# Charge and Grease on One Small Face: Tuning a Nanobody Against KhpA

The target is KhpA, an RNA-binding protein from Actinomycetota; the chain used here may be only one of its domains. The binder is a nanobody, which touches its target mainly through three loops, CDR1, CDR2 and CDR3. Both chains are numbered sequentially.

Target sequence: MSDLAPRAHAVLAHLCTSIVDHPDEVSIETVVDGDKAVRFDVSVHNEDMGRVIGRRGRVASAIRTVVNAAGSTEGVSCKVEFID

Starting nanobody sequence: DVQLVESGGGLVNPGGSLRLSCAASGRTFSNYFMGWFRQAPGKEREFVVAILLTGTTLDAVSLEGRFTISRDNAKNTVYLQINSLRPEDTAVYYCASIRIRYRANGRYTVKPDYWGQGTLVTVSS

Predicted complex (target, then binder):
Amino acid sequence: MSDLAPRAHAVLAHLCTSIVDHPDEVSIETVVDGDKAVRFDVSVHNEDMGRVIGRRGRVASAIRTVVNAAGSTEGVSCKVEFID
Amino acid sequence: DVQLVESGGGLVNPGGSLRLSCAASGRTFSNYFMGWFRQAPGKEREFVVAILLTGTTLDAVSLEGRFTISRDNAKNTVYLQINSLRPEDTAVYYCASIRIRYRANGRYTVKPDYWGQGTLVTVSS
Repeated sequence: MSDLAPRAHAVLAHLCTSIVDHPDEVSIETVVDGDKAVRFDVSVHNEDMGRVIGRRGRVASAIRTVVNAAGSTEGVSCKVEFID
Repeated sequence: DVQLVESGGGLVNPGGSLRLSCAASGRTFSNYFMGWFRQAPGKEREFVVAILLTGTTLDAVSLEGRFTISRDNAKNTVYLQINSLRPEDTAVYYCASIRIRYRANGRYTVKPDYWGQGTLVTVSS
């Protein structure tokens, strides 16, 4: 769980594990990206990447919006990257 | 980039205590998760303990709480207090900046980025 933005981290983990077929393959790395700024690097099973991205990136965009909103309540700017 | 220099290693008797220091260079020290690793002769380097940005610590399960990490951001320094030393604690101790990857089941992996040169701790048998 992220030490700077624990609510945003928990929201991200919940959304990703709820969407995918292989929730046990979901992992999140927190990278400090500045003062009160973090980037979450999300890894999912290869077969699930399309689910978390969605058509035209719309699922990924929705995830980023919700996660950033949660981070805002913690005073932390949160970015999300989906990695291979 | 960050440079890390460990100090404080030496020869100690079983049951003794030792405090290691890790001096970091760089104005962004406070943005790094930090950890200690060790490498005993003939073994792979293993994770000992980590400290996160807010002071939360993560310990290797097998070390029975004998290892305490702390940080002083004003001095750009990380410390490792080792208590109740045993001969099997003999190792080169390394400071590292780290990243942490959390899995959905609560398990985590510690990924070192930058390493110090190491400081040798020898516990007499």

The site poses a mixed chemical problem. A target strand presents S27, I28, E29, T30 and V32, and the loop at the start of the chain, M1 to L4, lies close by. Acids such as D3 and E29 therefore sit among greasy residues such as L4, I28 and V32. A binder has to answer the charge without wasting the grease.

In the starting nanobody, CDR3 brings R99, R101 and K111 to the target's E29, while CDR2 works around D3. Every structure and every outcome below is computed, not measured at the bench. Each design alters the template, meaning the best version so far.

## F33I and K111N

In CDR1, the template's F33 only grazes the target's D3 and T30. In CDR3, K111 forms a salt bridge with the target's E29. F33I replaces an aromatic ring with a smaller greasy chain, and K111N removes a positive charge.

Together the changes are predicted to be very harmful, and the template stands. The model gives no trustworthy pose, so new contacts cannot be read. Losing the charge opposite E29 may contribute, but the pair cannot be separated.

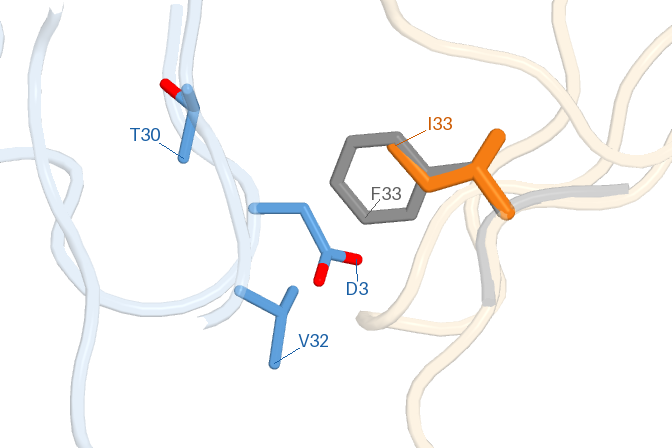
F33I near the target's D3, T30 and V32, with the old side chain gray, the new one orange and the target's residues blue, laid onto the earlier pose. Only one of the repeated predictions is pictured each time, with dashes for its possible hydrogen bonds; the text follows the consensus of the predictions, so the two can differ.

## L53R, G55K and R101Q

Two changes add positive charge to CDR2. L53 touches the target's L4 and V32 and its backbone hydrogen-bonds to D3; G55 lies at the edge of D3. The third, R101Q, removes a charge from CDR3, where R101 bridges to E29 and hydrogen-bonds to S27.

This design is predicted to be strongly harmful, so nothing is carried forward. Its pose is too uncertain to interpret. One plausible cost is R101's charge, since glutamine is polar but neutral and cannot form a salt bridge with E29.

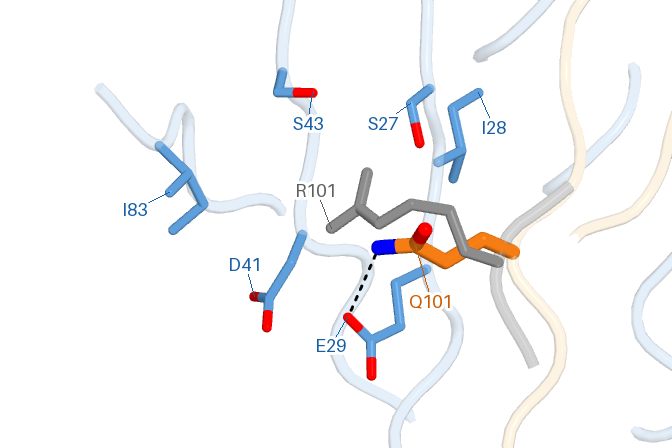
R101Q beside the target's S27, I28, E29, D41, S43 and I83.

## R99Q, I100T and R103Y

All three changes fall in CDR3. R99 lies against the target's E29 and forms a salt bridge with it. I100 skims I28, E29 and T30, and R103 lies loosely by V26 and S27.

The combination is predicted to be harmful, though less drastically than the previous two designs, and the template is kept. Q99 still touches E29 but has no salt bridge. T100 gains a hydrogen bond to M1's backbone, and Y103 now rests against S27. The lost charge pairing at E29 may outweigh these gains.

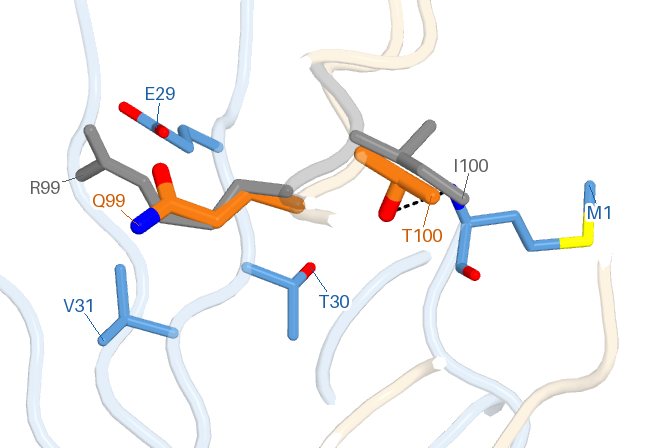
I100T and R99Q near the target's M1, E29, T30 and V31.

## L53I and K111P

L53, in CDR2, covers the target's L4 and V32, and its backbone hydrogen-bonds to D3. L53I keeps the side chain greasy and similar in size. K111P removes the CDR3 lysine that pairs with E29.

The prediction is of a large harmful effect, leaving the template as it was. No reliable pose emerges. Because L53I is the milder swap chemically, the lost lysine charge is a reasonable suspect, but only a suspect.

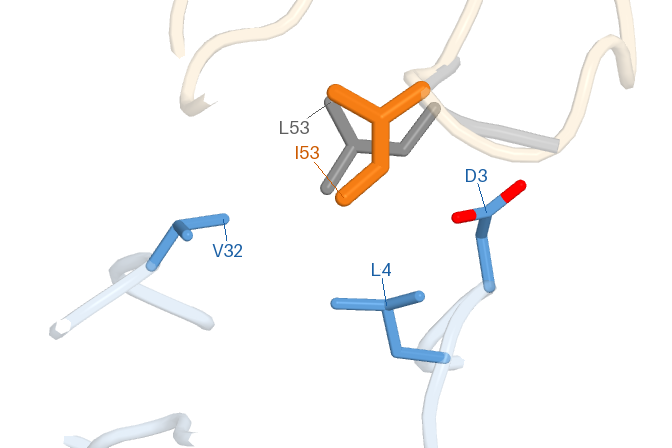
L53I near the target's D3, L4 and V32, laid onto the earlier pose.

## I100T

This change stands alone. I100, in CDR3, makes only light contact with the target's I28, E29 and T30. Threonine is smaller and more polar.

On its own, I100T is predicted to be very harmful, and I100 stays in the template. The model finds no dependable pose. Losing greasy bulk may matter here, but I100's slight contacts do not explain so large an effect.

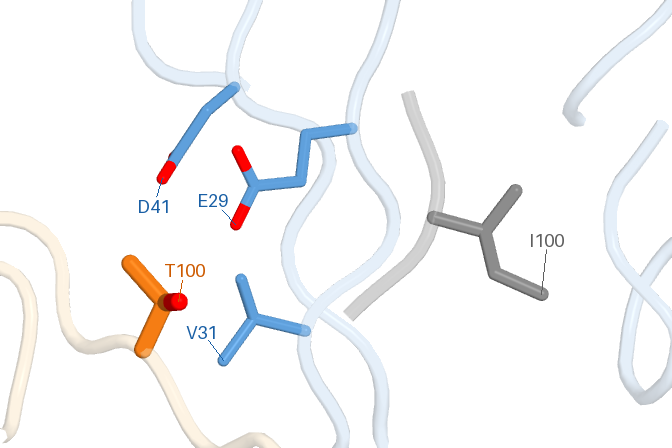
I100T near the target's E29, V31 and D41, laid onto the earlier pose.

## R103F

R103, also in CDR3, is near the target's V26 and S27 but makes little of either. R103F exchanges a long charged chain for an aromatic ring.

This single change is predicted to be helpful, and F103 enters the template. The ring now rests against S27. A likely reason is that arginine's charge has no acidic partner among these neighbors, whereas a flat, greasy ring can use the surface directly.

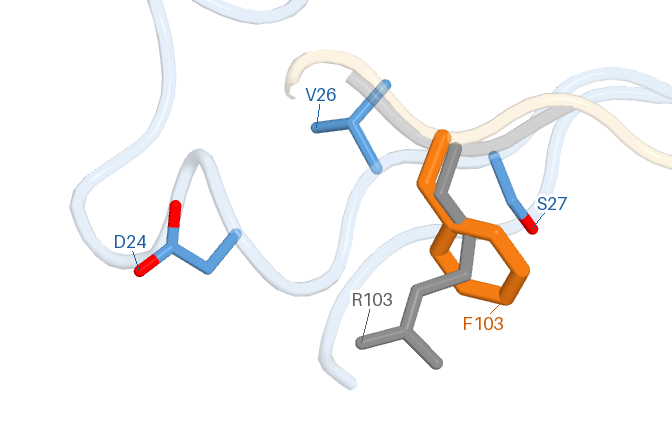
R103F near the target's D24, V26 and S27.

## F33G and G55A

F33 in CDR1 grazes the target's D3 and T30, and G55 in CDR2 comes near D3. F33G strips away the whole aromatic side chain, while G55A adds one small methyl group.

The pair is predicted to be severely harmful, so both residues revert. Neither new residue holds a steady contact with the target, and nearby L52 loses its contact with D3. The missing ring at position 33 may leave a gap, though G55A could share the blame.

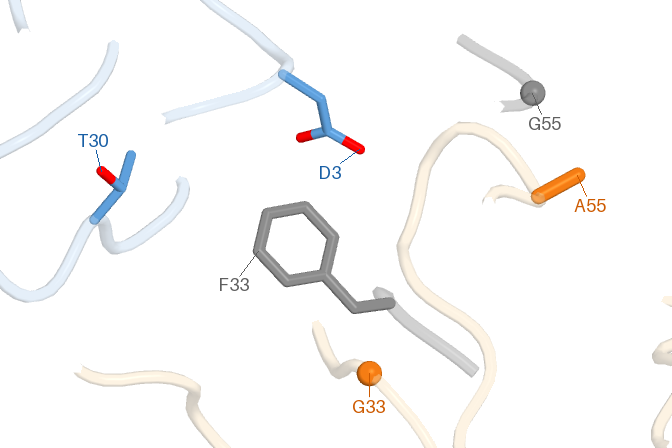
F33G and G55A near the target's D3 and T30.

## R99G

R99 lies along the target's E29 and forms a salt bridge with it. R99G removes both the charge and the side chain, with nothing else altered.

The result is predicted to be very harmful, and R99 remains in the template. G99 scarcely reaches E29. Elsewhere, F33 gains contact with T30 and V32, and I100 gains a backbone hydrogen bond with T30, yet these do not compensate. The loss of a positive charge facing an acid is the likeliest cause.

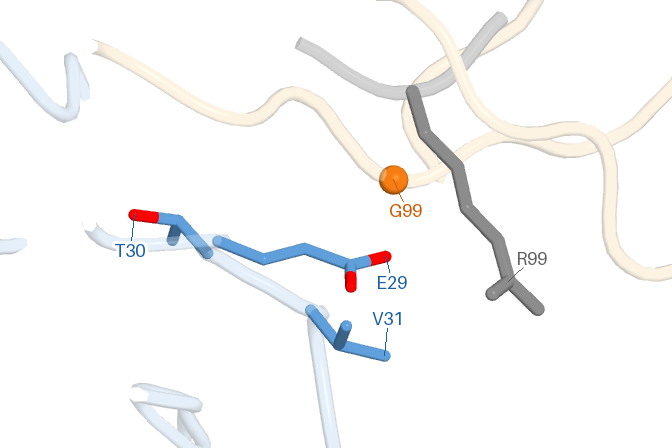
R99G near the target's E29, T30 and V31.

## R101Y and F103K

R101 is CDR3's busiest side chain: it bridges to the target's E29, hydrogen-bonds to S27 and touches I28. F103 rests against S27. R101Y trades charge for an aromatic ring, and F103K trades a ring for charge.

Together they are predicted to be highly harmful, and neither is kept. The pose cannot be trusted, so the cause stays open. Tyrosine's lack of positive charge opposite E29 is one plausible contributor.

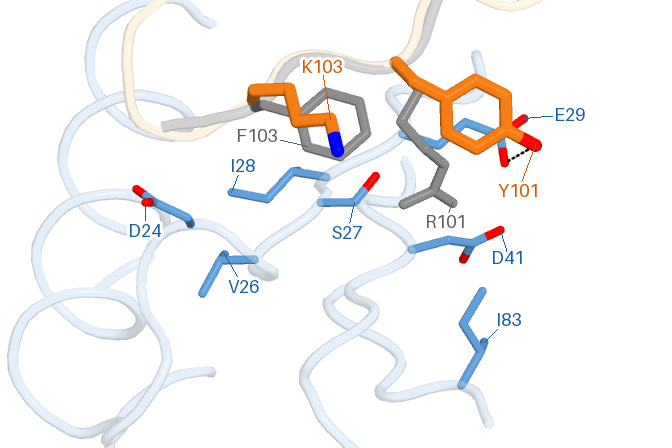
R101Y and F103K near the target's D24, V26, S27, I28, E29, D41 and I83.

## L53V and N105T

L53 in CDR2 lies over the target's L4 and V32, with its backbone hydrogen-bonded to D3. N105 in CDR3 has no steady contact. L53V shortens a greasy chain, and N105T swaps one small polar residue for another.

The pair is predicted to be helpful, and both changes join the template. V53 keeps its neighbors and the backbone hydrogen bond while also touching D3. T105 reaches D24, and F33 now rests against V32. Valine may simply be a more compact greasy fit, but credit cannot be divided.

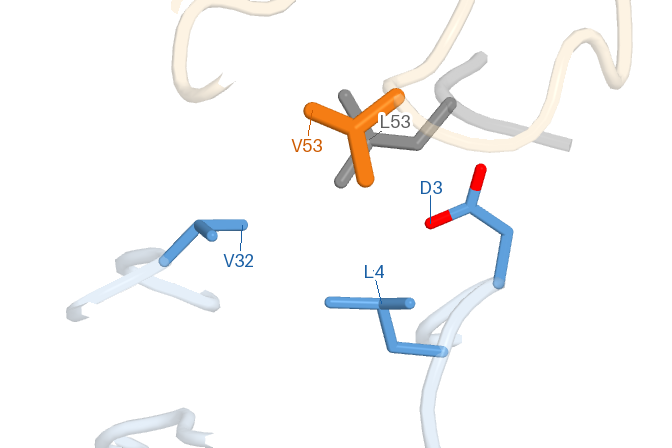
L53V near the target's D3, L4 and V32.

## N31R and Y102E

N31, in CDR1, touches the target's V32. Y102, in CDR3, lies against M1 and shares a backbone hydrogen bond with I28. N31R adds a positive charge; Y102E replaces an aromatic ring with an acid.

Taken together, the changes are predicted to be harmless, with no real gain, so the template does not move. R31 spreads over V32, D33 and G34 and hydrogen-bonds to D33's backbone. E102 keeps the M1 contact and the pairing with I28, and adds a hydrogen bond to M1's backbone. Why these extra contacts bring no predicted benefit is unclear.

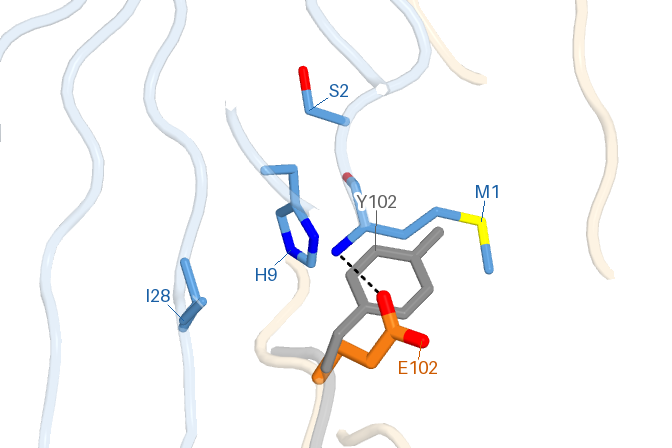
Y102E near the target's M1, S2, H9 and I28.

## T54F and I100K

T54, in CDR2, hydrogen-bonds to the target's D3 through both backbone and side chain, and also touches L4. I100 skims I28, E29 and T30. T54F brings in a large greasy ring, and I100K a positive charge.

This design is predicted to be very harmful, and the template is unchanged. There is no reliable pose to inspect. Phenylalanine cannot replace threonine's side-chain hydrogen bond to D3, which may be part of the problem.

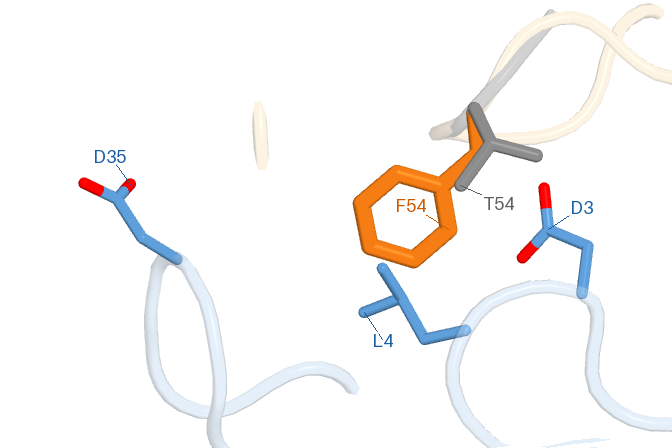
T54F near the target's D3, L4 and D35, laid onto the earlier pose.

## L52I and F103Y

L52 in CDR2 touches the target's D3, and F103 in CDR3 touches S27. L52I only reshapes a greasy side chain; F103Y adds a hydroxyl group to the ring.

Mild as they look, these changes are predicted to be strongly harmful together, and both are dropped. I52 still meets D3 and Y103 still meets S27. However, F33 loses V32, and V53 loses its backbone hydrogen bond to D3. The contacts do not show which change causes this.

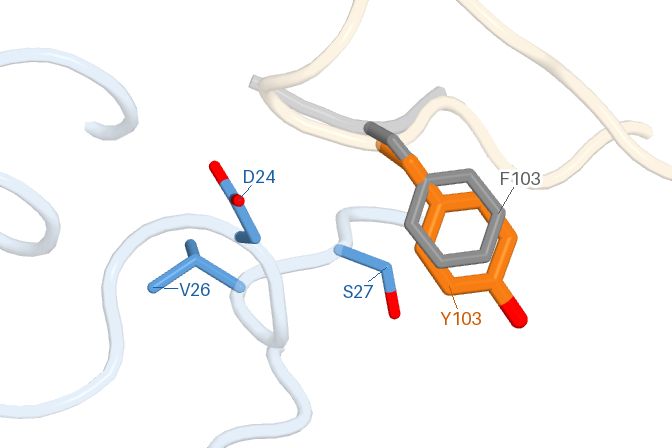
F103Y near the target's D24, V26 and S27.

## F103V and T105P

F103 rests against the target's S27, and T105 against D24. F103V replaces the ring with a small greasy side chain, and T105P replaces a polar residue with proline.

The prediction is harmless: about level with the template, which is retained. But the nanobody now sits differently, with V103 touching E81 and P105 touching G57. The result therefore says little about how either residue suits the original site.

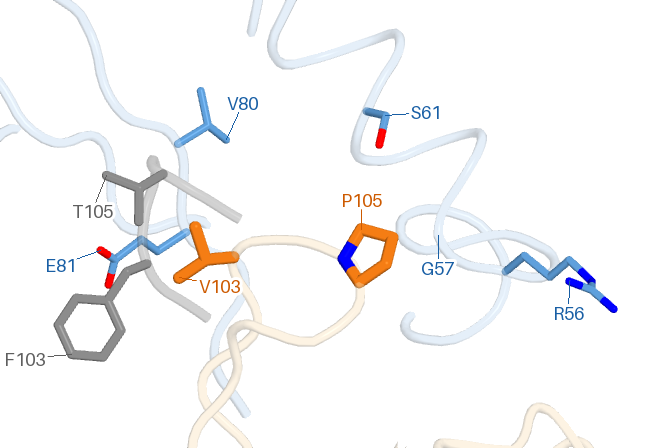
F103V and T105P near the target's R56, G57, S61, V80 and E81, with the old binder laid onto the new pose.

## F33G and T105I

F33 now rests against the target's V32, and T105 against D24. F33G again removes the ring, this time alongside T105I, which makes position 105 greasier.

The design is predicted to be very harmful, and the template keeps F33 and T105. I105 still touches D24, but G33 has no steady contact, and V53 loses V32. The absent ring probably weakens this greasy patch, though T105I is not cleared.

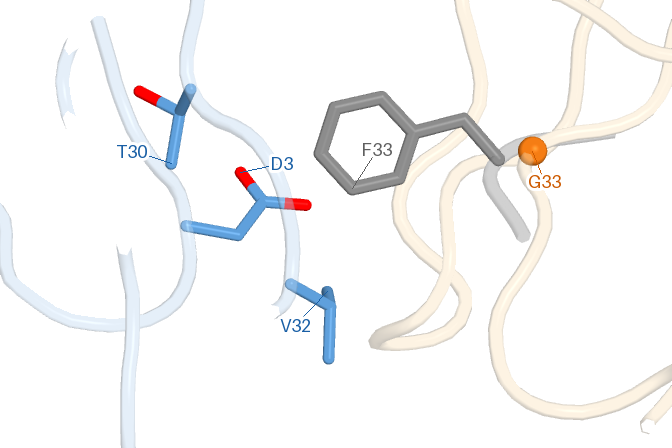
F33G near the target's D3, T30 and V32.

## F33Y, T54R and Y102E

F33 touches the target's V32. T54 hydrogen-bonds to D3, and Y102 lies against M1 and pairs with I28 through the backbone. F33Y keeps a ring but adds a hydroxyl, T54R introduces positive charge, and Y102E introduces negative charge.

As a set, the changes are predicted to be helpful, and all three enter the template. Y33 touches T30 and V32 and hydrogen-bonds to M1's backbone. R54 loses threonine's side-chain hydrogen bond but still lies against D3 and L4, while G55 and T56 gain backbone hydrogen bonds to D3. Placing positive charge by an acid may help, but the three contributions are not isolated.

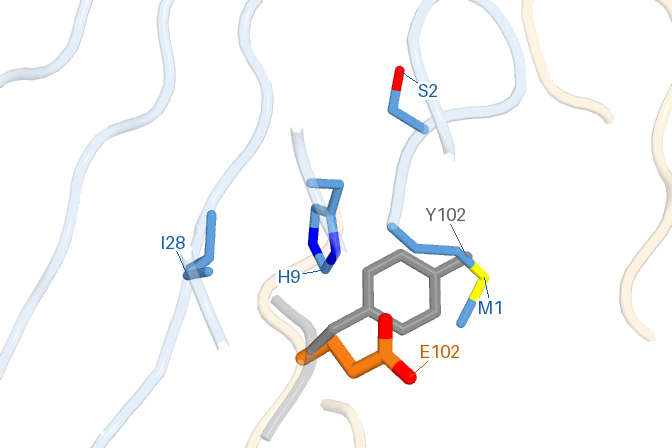
Y102E near the target's M1, S2, H9 and I28.

## R54D and L58I

R54 lies over the target's D3 and L4, and L58 touches M1; both are in CDR2. R54D reverses the charge, while L58I makes a subtle greasy swap.

Together they are predicted to be very harmful, so R54 and L58 remain. D54 puts negative charge close to D3, I58 loses steady contact, and Y33 no longer touches V32, despite a new hydrogen bond to D3. Repulsion between like charges is a likely factor.

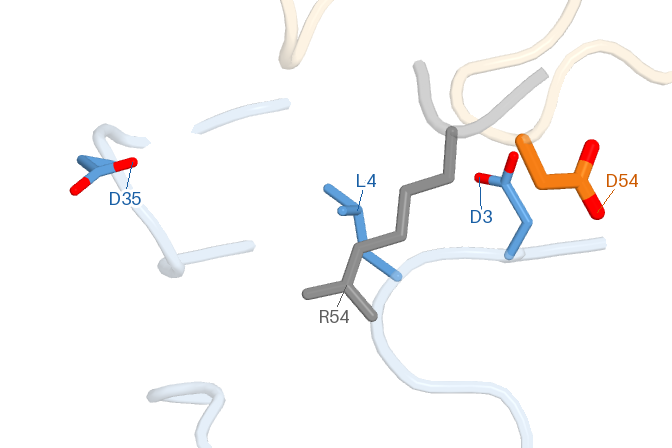
R54D near the target's D3, L4 and D35.

## The resulting design

The best design is the template after F33Y, T54R and Y102E, which also carries R103F, L53V and N105T. It is predicted to bind far better than the starting nanobody, and its modelled interface is confident.

Final nanobody sequence: DVQLVESGGGLVNPGGSLRLSCAASGRTFSNYYMGWFRQAPGKEREFVVAILVRGTTLDAVSLEGRFTISRDNAKNTVYLQINSLRPEDTAVYYCASIRIREFATGRYTVKPDYWGQGTLVTVSS

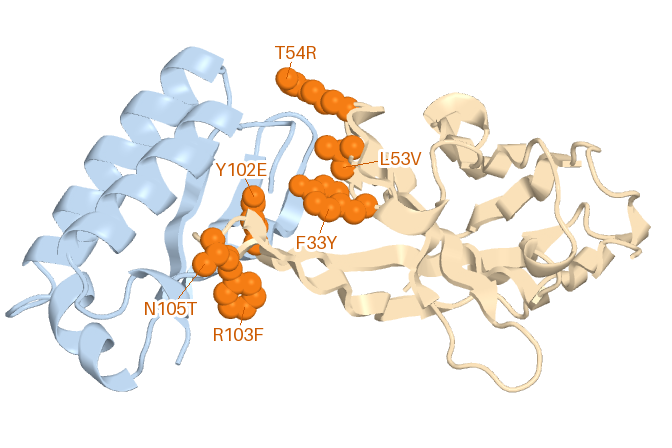
The whole final complex, with the target pale blue, the binder pale orange, and the side chains that differ from the start shown as orange spheres.

## What this target wants from a binder

The predictions favor positive charge facing the target's E29. R99 has the clearest support, because removing it alone is very harmful. R101 bridges to E29 and hydrogen-bonds to S27; both replacements fail, though always in company. K111 follows the same pattern, with less certainty.

Around D3, they favor CDR2 backbone hydrogen bonds and a polar or positive side chain at position 54. Avoid an acid there, and be wary of a large greasy ring. Position 53 suits a compact greasy residue such as valine, which meets V32.

At position 33, keep an aromatic ring: tyrosine appears in a helpful set, while both designs with glycine fail. At position 103, phenylalanine against S27 is helpful by itself, but tyrosine there has appeared only in harmful combinations. Keep I100, since the switch to threonine alone is very harmful, even if its contacts do not fully say why. Position 102 tolerates glutamate while its backbone pairs with I28.

The broader lesson is to match charge to acids and grease to greasy patches, and to distrust contact counting: several designs here gain contacts without any predicted benefit.